A helical minibinder for a Parcubacteria DUF721 protein

The target is a DUF721 domain-containing protein from an unclassified member of the Parcubacteria group, and the sequence used here may be just one domain of it.

Target sequence: MLRSLTPDLNRLIRRLNLFEKIEERRVLKKTEAVLAELAGADRISSLKVRPLSCKKGVLLIWCEDSSTAHYLKSNEGRIKNAARVERVRYIS

Starting binder, 68 residues: SIREILESERQEIYALLAPALRSMEEFQQQQQQQQQESEEAEEEEERIFDNILYLLEQLEEVNAELAA

A model of the two together, with the target as the first chain:
């Protein structure tokens, strides 16, 4: 992903501790996209969810209630595939 | 040529990334010297970071076109 940068730019990104932050933000953006698709696919226009973080391959998603968390868990394979994460946790 | 245009765009993105990363470096150094966190500081850091992320996304698109 960052392999196309010049050596100087890559060194600076790593020194500033930005590599992990950049990768986390990319995961969160991909998660937002797949959550929007799941909301549209279920015809629920007000799915209340928010991806919060991704640390060490664990994606944390806030859900408004347990029924929302259950719905996302039944579609966890799509979420893991789209965001390329190992594990998903749901909190409310 | 399309390839020459894309390679020029890639160089322009590199030229924009350098000062954006320098801005983040200067910001982080200022925050460490002041040892202070605030909403304004978080907002400024987020703006600098969003610019870096945008430029990296543009770079990915250019590299994908070059690889095609």
């Amino acid at each position: 992903m960052l392999r196309s940068l010049t050596p100087d730019l890559n060194r600076l990104i790593r020194r500033l501790n930005l590599f992990e932050k950049i990768e986390e933000r990319r995961v969160l953006k991909k998660t937002e996209a797949v959550l929007a698709e799941l909301a549209g696919a279920d015809r629920i226009s007000s799915l209340k969810v928010r991806p919060l973080s991704c640390k060490k391959g664990v994606l944390l998603i806030w859900c408004e209630d347990s029924s929302t968390a259950h719905y996302l868990k039944s579609n966890e394979g799509r979420i893991k595939n789209a965001a390329r994460v190992e594990r998903v946790r749901y909190i409310s | 040529s399309i390839r020459e245009i894309l390679e020029s765009e890639r160089q322009e993105i590199y030229a924009l990334l350098a000062p954006a990363l320098r801005s983040m470096e200067e910001f982080q150094q200022q925050q460490q010297q002041q040892q202070q966190e605030s909403e304004e500081a978080e907002e400024e850091e987020e703006r600098i970071f969003d610019n870096i992320l945008y430029l990296l996304e543009q770079l990915e698109e250019v590299n994908a076109e070059l690889a095609a």

The site runs from a loop near the target's N terminus, carrying Ser4, Leu5 and Thr6, into the helices that follow. These present a hydrophobic surface of Leu9, Leu12, Ile13, Leu16, Leu18 and Ile22, along with the basic side chains of Arg15, Lys21, Arg25, Arg26 and Lys29. The starting binder lays its first helix along the target from Ser4 to Leu18, while its second covers Lys21 to Lys29 and reaches back to the loop. All structures and outcomes here are computed predictions, and binding has not been measured.

1. The first mutant has histidine in place of Tyr14 and leucine in place of Ala18, both on the binder's first helix, and is predicted to bind better. Histidine keeps the tyrosine's hydrogen bond to the backbone of target Ser4 and its contact with Leu9, but lets go of Thr6. The new leucine rests against target Leu9, which alanine hardly reaches. Fuller burial of that side chain is a plausible gain, though neither swap is tested alone. Both are carried forward.

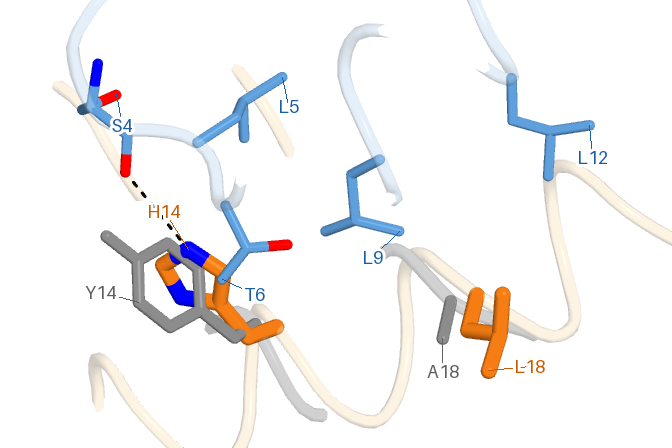
Histidine in place of Tyr14 and leucine in place of Ala18, with old side chains gray, new ones orange, and target Ser4, Leu5, Thr6, Leu9 and Leu12 blue. The close-ups each come from a single predicted structure, whose polar contacts are dashed; a bond that most other predictions lack is treated as absent in the text.

2. With glutamate in place of binder Met24, predicted affinity decreases sharply. The methionine, on the first helix, lies against target Leu16 and Leu18, whereas the mutant cannot be placed reliably on the target. The likely cause is the cost of stripping water from a carboxylate to set it among leucines.

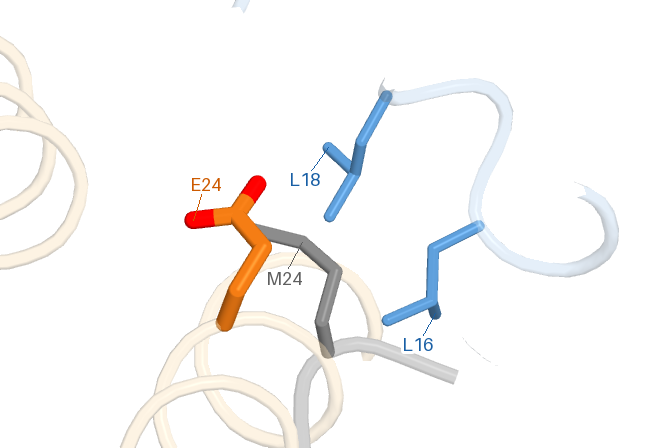
Glutamate in place of Met24, beside target Leu16 and Leu18.

3. Leucine in place of Phe49, on the binder's second helix, is computed to be favorable. The ring spans target Leu18, Lys21, Ile22 and Arg25, and leucine keeps only Lys21, so the local contacts do not explain the gain. The neighbors rearrange, however: binder Ile52 picks up target Ile22, binder Leu53 shifts from target Ile22 to Arg26, and binder Glu46 loses its salt bridge to target Arg25. Perhaps the smaller side chain lets the helix seat differently. The swap is kept.

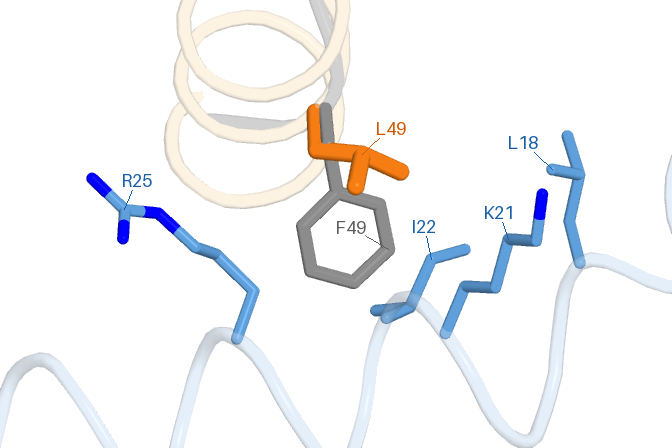
Leucine in place of Phe49, with the old binder overlaid on the new pose, near target Leu18, Lys21, Ile22 and Arg25.

4. A mutant with tyrosine in place of Leu56 and valine in place of Glu60 ranks lower than the best design so far. Binder Leu56 sits among target Met1, Leu5 and Ile22; tyrosine retains only Met1, adding a hydrogen bond to its backbone. Valine gives up the glutamate's contact with target Met1, and binder Asn63 loses its hydrogen bond to target Ser4. The new bond apparently does not repay these losses.

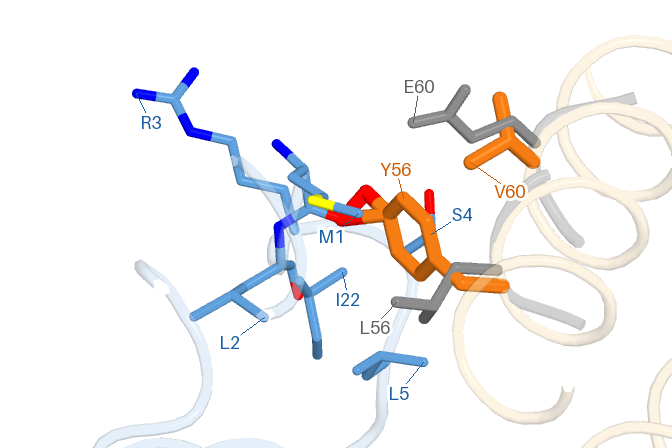
Tyrosine in place of Leu56 and valine in place of Glu60, with target Met1 through Leu5 and Ile22.

5. Putting alanine in place of binder Leu53 and phenylalanine in place of Glu60 is predicted to impair binding. The leucine lies along target Arg25, Arg26 and Lys29, whose long side chains offer nonpolar surface below their charged tips. Alanine only grazes this region, and the phenylalanine finds no lasting partner to replace target Met1. Both positions lose packing, so either could be responsible.

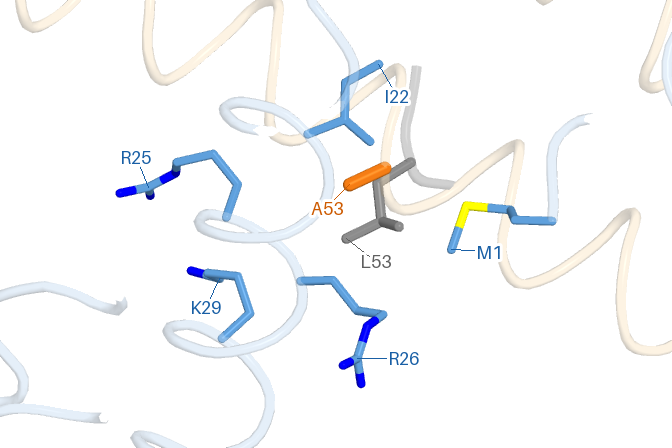
Alanine in place of Leu53, with target Ile22, Arg25, Arg26 and Lys29.

6. Lysine in place of Glu46 with arginine in place of Leu49 gives a binder that ranks far lower. The original residues touch target Arg25 and Lys21, respectively. No dependable bound arrangement emerges for the mutant, but repulsion is a reasonable inference, since both swaps bring positive charge to an already basic surface.

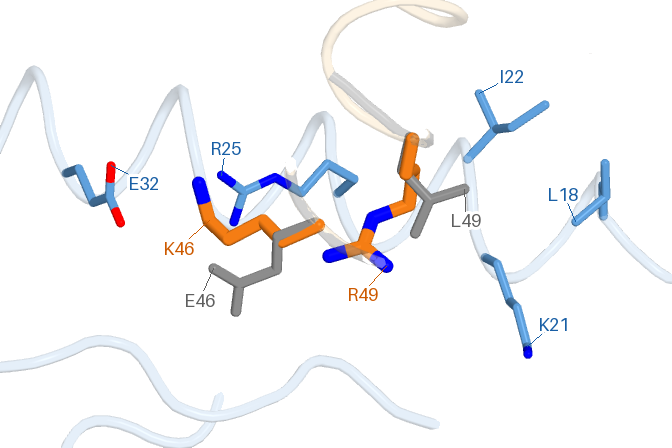
Arginine in place of Leu49 and lysine in place of Glu46, overlaid on the earlier design's pose, with target Leu18, Lys21, Ile22, Arg25 and Glu32.

7. With arginine in place of binder Glu25 and isoleucine in place of Leu53, predicted affinity decreases. The new arginine still leans on target Leu16, but the glutamate's salt bridge to target Arg15 is gone. Isoleucine stays on target Arg25 and Arg26 and exchanges Lys29 for Ile22, which binder Ile52 releases. The broken charge pair is the simplest explanation, though the isoleucine may contribute.

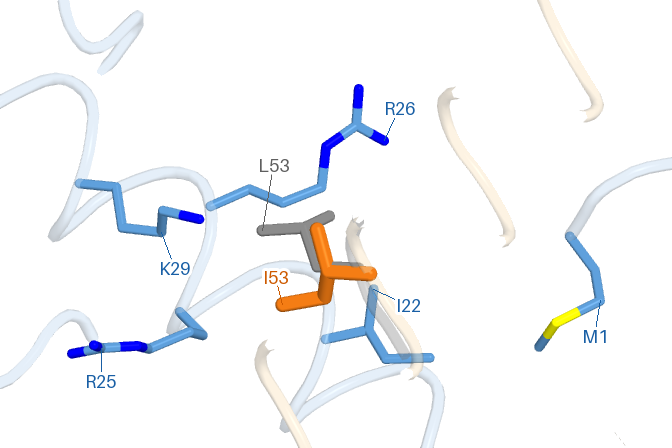
Isoleucine in place of Leu53, near target Ile22, Arg25, Arg26 and Lys29.

8. Isoleucine in place of binder His14, together with asparagine in place of Leu56, is computed to be strongly unfavorable. Isoleucine touches target Thr6 and Leu9 just as histidine does. Asparagine, however, leaves the leucine's partners, target Met1, Leu5 and Ile22, and meets only Leu2. The visible change is thus at position 56, although an unchanged set of partners does not clear the swap at 14.

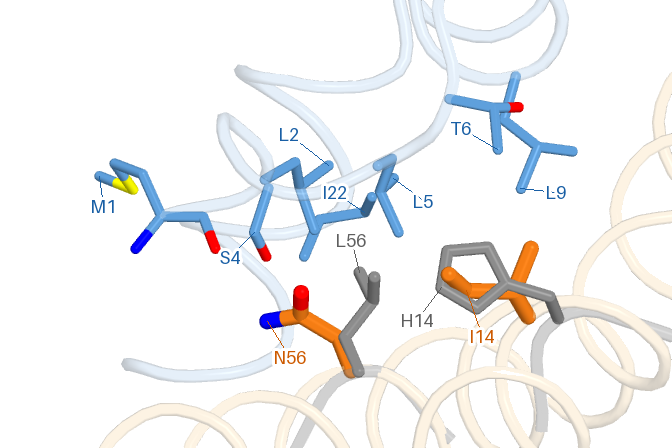
Isoleucine in place of His14 and asparagine in place of Leu56, with target Met1, Leu2, Leu5, Thr6, Leu9 and Ile22.

9. The mutant carrying tyrosine in place of Asp50 and phenylalanine in place of Ile52 is predicted to bind much worse. In the best design so far, the aspartate pairs with target Arg25 and the isoleucine sits against target Ile22. With the rings installed, the binder's placement becomes uncertain. Loss of the salt bridge, crowding near Ile22, or both could account for this.

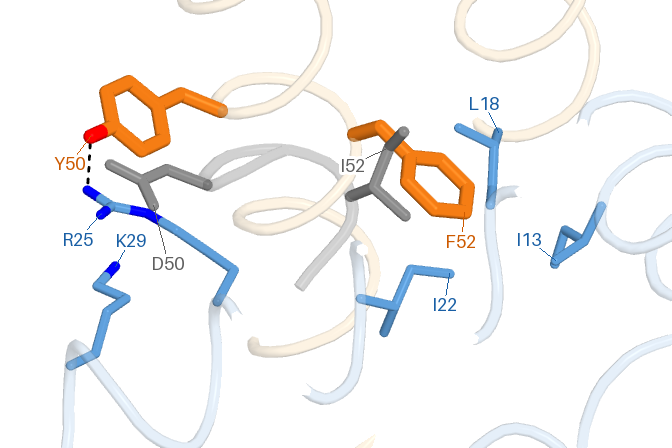
Phenylalanine in place of Ile52 and tyrosine in place of Asp50, with target Ile13, Leu18, Ile22, Arg25 and Lys29.

10. Methionine in place of both Leu49 and Glu60 makes the binder rank far lower. The residues replaced touch target Lys21 and Met1, respectively, and the mutant has no trustworthy pose to compare. Removing an acid near a basic surface and introducing flexible nonpolar chains may both cost something, but the contacts do not explain so large a drop.

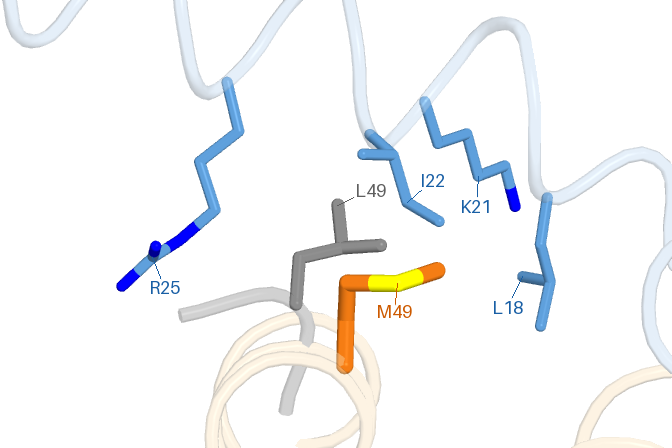
Methionine in place of Leu49, beside target Leu18, Lys21, Ile22 and Arg25.

11. Valine in place of binder Leu56 and asparagine in place of Leu59 are together predicted to improve binding. Valine withdraws from target Met1, Leu5 and Ile22 and just brushes Arg26. Asparagine forms a hydrogen bond to target Ser4, where the leucine only skims the loop. Some packing also disappears on the first helix, so the gain may come from a better polar match to the loop, though the swaps cannot be credited separately. Both join the best design so far.

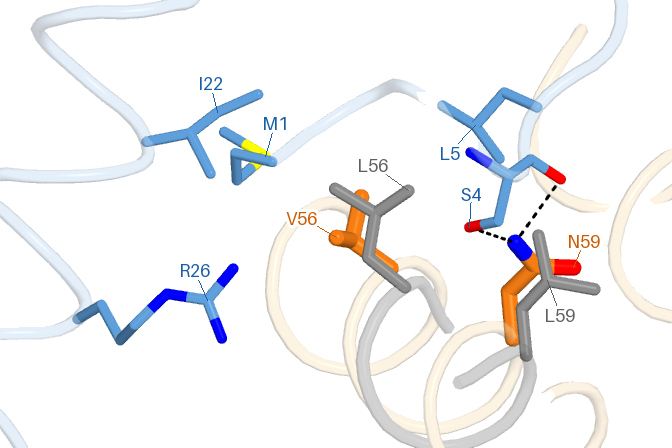
Valine in place of Leu56 and asparagine in place of Leu59, with target Met1, Ser4, Leu5, Ile22 and Arg26.

12. Methionine in place of binder Ile5 leaves predicted affinity about the same. Neither side chain, early in the first helix, has a persistent contact with the target. Binder Val56 gains a contact with target Met1, to no evident benefit, and the swap is not kept.

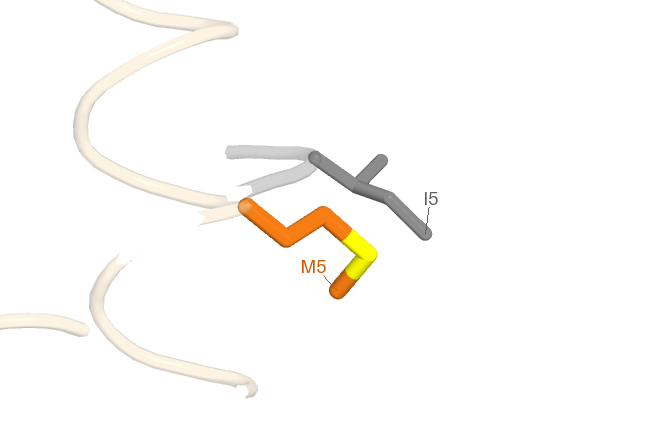
Methionine in place of Ile5, with no target residue near enough to draw.

13. Tyrosine in place of binder Leu53, combined with lysine in place of Glu57, is computed to be unfavorable. Tyrosine keeps the contacts with target Arg25 and Arg26 and extends to Lys29. Lysine forfeits the glutamate's salt bridge to target Arg26, and binder Glu60 loses its bridge to the same arginine. Binder Glu46 and Asp50 form new bridges to target Arg25 and Lys29, respectively, yet these seem not to compensate. That hints at the value of pairing Arg26, although the ring may carry its own cost.

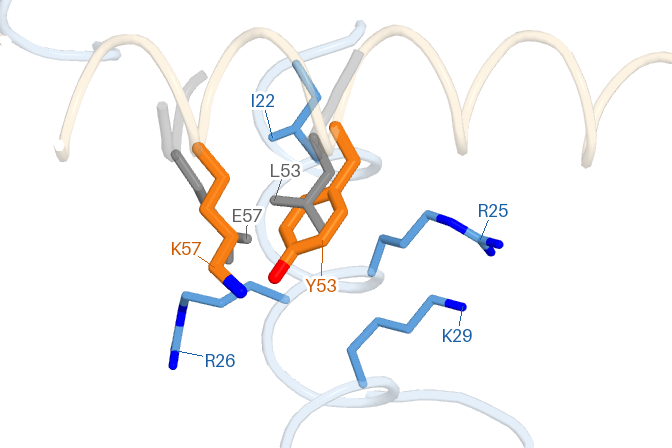
Tyrosine in place of Leu53 and lysine in place of Glu57, with target Ile22, Arg25, Arg26 and Lys29.

14. With glutamine in place of Arg10, the binder ranks about level with the best design so far. The arginine has no stable partner on the target, and glutamine comes only to the edge of target Ser4. Binder Leu17 and Arg22 slip off target Leu9 and Leu12 with little apparent effect. Arg10 stays.

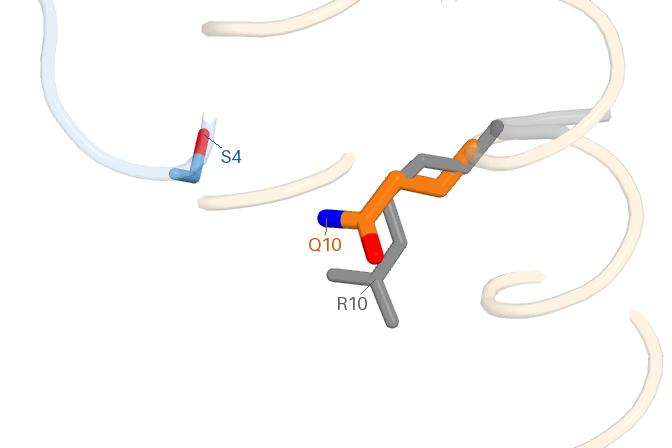
Glutamine in place of Arg10, near target Ser4.

15. Methionine in place of binder Ile5, now with isoleucine in place of Pro19, is computed to be roughly neutral. Neither position engages the target before or after. Replacing a proline often steadies a helix, but no advantage shows here. Among the indirect shifts, binder Asp50 gains a salt bridge to target Lys29 and binder Asn63 loses its bond to target Ser4. Neither swap is retained.

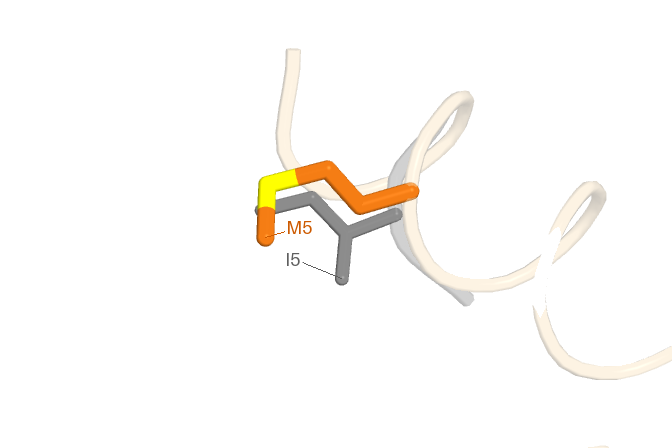
Methionine in place of Ile5, with no target residue close enough to show.

16. Arginine in place of binder Ala64 and alanine in place of Glu65 make no clear difference to predicted binding. Both positions lie near the end of the second helix and stay out of steady contact with the target, which probably explains why a shift toward positive charge is tolerated here. The best design so far is unchanged.

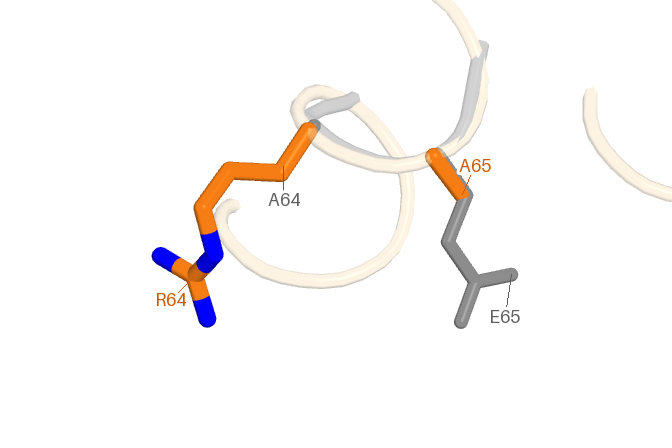
Arginine in place of Ala64 and alanine in place of Glu65, with no target residue within drawing range.

17. With isoleucine in place of binder Leu17 and glutamate in place of Asp50, predicted affinity decreases steeply. Isoleucine holds target Leu9 but loses Leu5, while glutamate preserves the salt bridge to target Arg25. Elsewhere, binder His14 comes off target Leu9, binder Arg22 off target Leu12, and binder Glu57 no longer pairs with target Arg26. Both swaps are chemically conservative, so branching or chain length may be disturbing the fit of both helices.

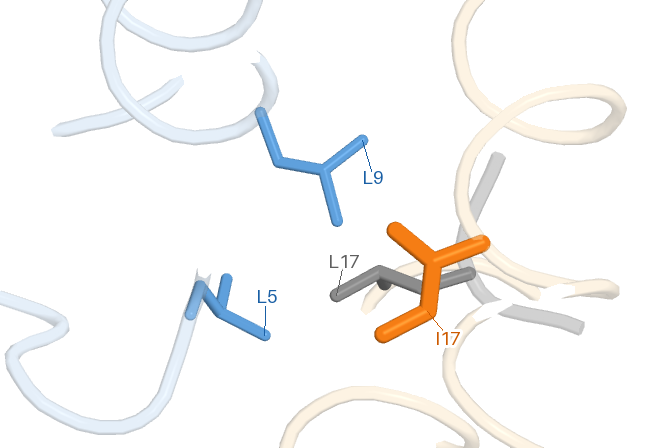
Isoleucine in place of Leu17, beside target Leu5 and Leu9.

18. A mutant with tryptophan in place of Leu49 and aspartate in place of Leu53 is predicted to bind far worse. Leu49 by now makes only glancing contact, whereas tryptophan covers target Leu18, Lys21, Ile22 and Arg25. Aspartate forms a salt bridge to target Arg25 but abandons Arg26. Although other contacts appear, binder Gln28, Glu45 and Glu57 lose their polar links to target Leu16, Lys21 and Arg26, respectively. Added bulk at 49 and lost nonpolar packing at 53 are both plausible causes.

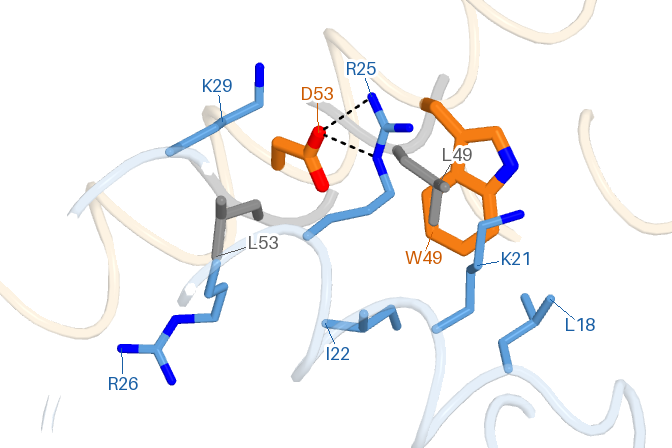
Aspartate in place of Leu53 and tryptophan in place of Leu49, with target Leu18, Lys21, Ile22, Arg25, Arg26 and Lys29.

19. Histidine in place of binder Leu53 is predicted to impair binding severely. The ring touches target Arg25 and Lys29 but leaves Arg26, which also loses its salt bridges to binder Glu57 and Glu60. A new bridge from binder Glu46 to target Arg25 does not make up for it. Because this swap stands alone, it shows that position 53 matters, perhaps because leucine holds target Arg26 where the acids can reach it.

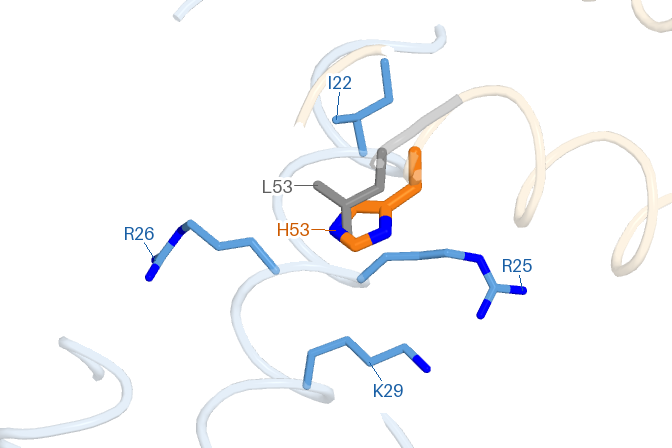
Histidine in place of Leu53, with target Ile22, Arg25, Arg26 and Lys29.

The best design overall is mutant 11, which ranks far higher than the start and has a confidently predicted interface. It carries histidine in place of Tyr14, leucine in place of both Ala18 and Phe49, valine in place of Leu56 and asparagine in place of Leu59.

Final binder: SIREILESERQEIHALLLPALRSMEEFQQQQQQQQQESEEAEEEEERILDNILYLVEQNEEVNAELAA

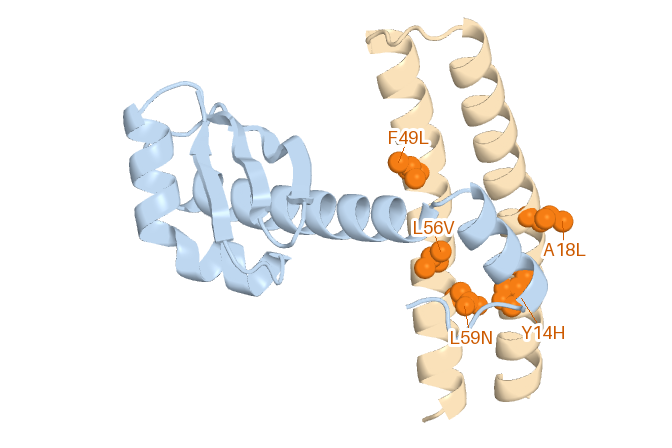
The whole final complex, with the target pale blue, the binder pale orange and the side chains that differ from the start as orange spheres.

On the binder's first helix, the predictions favor a largely nonpolar face. His14, Leu17 and Leu18 gather around target Leu9, binder Leu21 covers target Leu12 and Ile13, and binder Met24 meets target Leu18. Polar residues finish the edge, with binder Glu25 pairing with target Arg15 and binder Gln28 bonding to the backbone of target Leu16.

On the second helix, they favor acids around a modest aliphatic center. Binder Glu45 pairs with target Lys21, Asp50 with target Arg25, and Glu57 and Glu60 with target Arg26. Between them, binder Ile52 rests on target Ile22 and binder Leu53 on target Arg25 and Arg26. Leucine is preferred to phenylalanine at 49. Toward the loop, the favored arrangement has valine at 56 together with asparagine at 59, which joins binder Asn63 in hydrogen bonding to target Ser4.

The clearest things to avoid, from single swaps, are an acid at binder position 24 and histidine at 53. Paired swaps argue, less directly, against other replacements of Leu53, positive charge facing the basic residues, and bulky rings along the second helix's binding face. The swaps tried at binder positions 5, 10, 19, 64 and 65 make little predicted difference. The predictions appear to favor side chains that fit while preserving the surrounding salt bridges and hydrogen bonds over those that simply touch more of the target.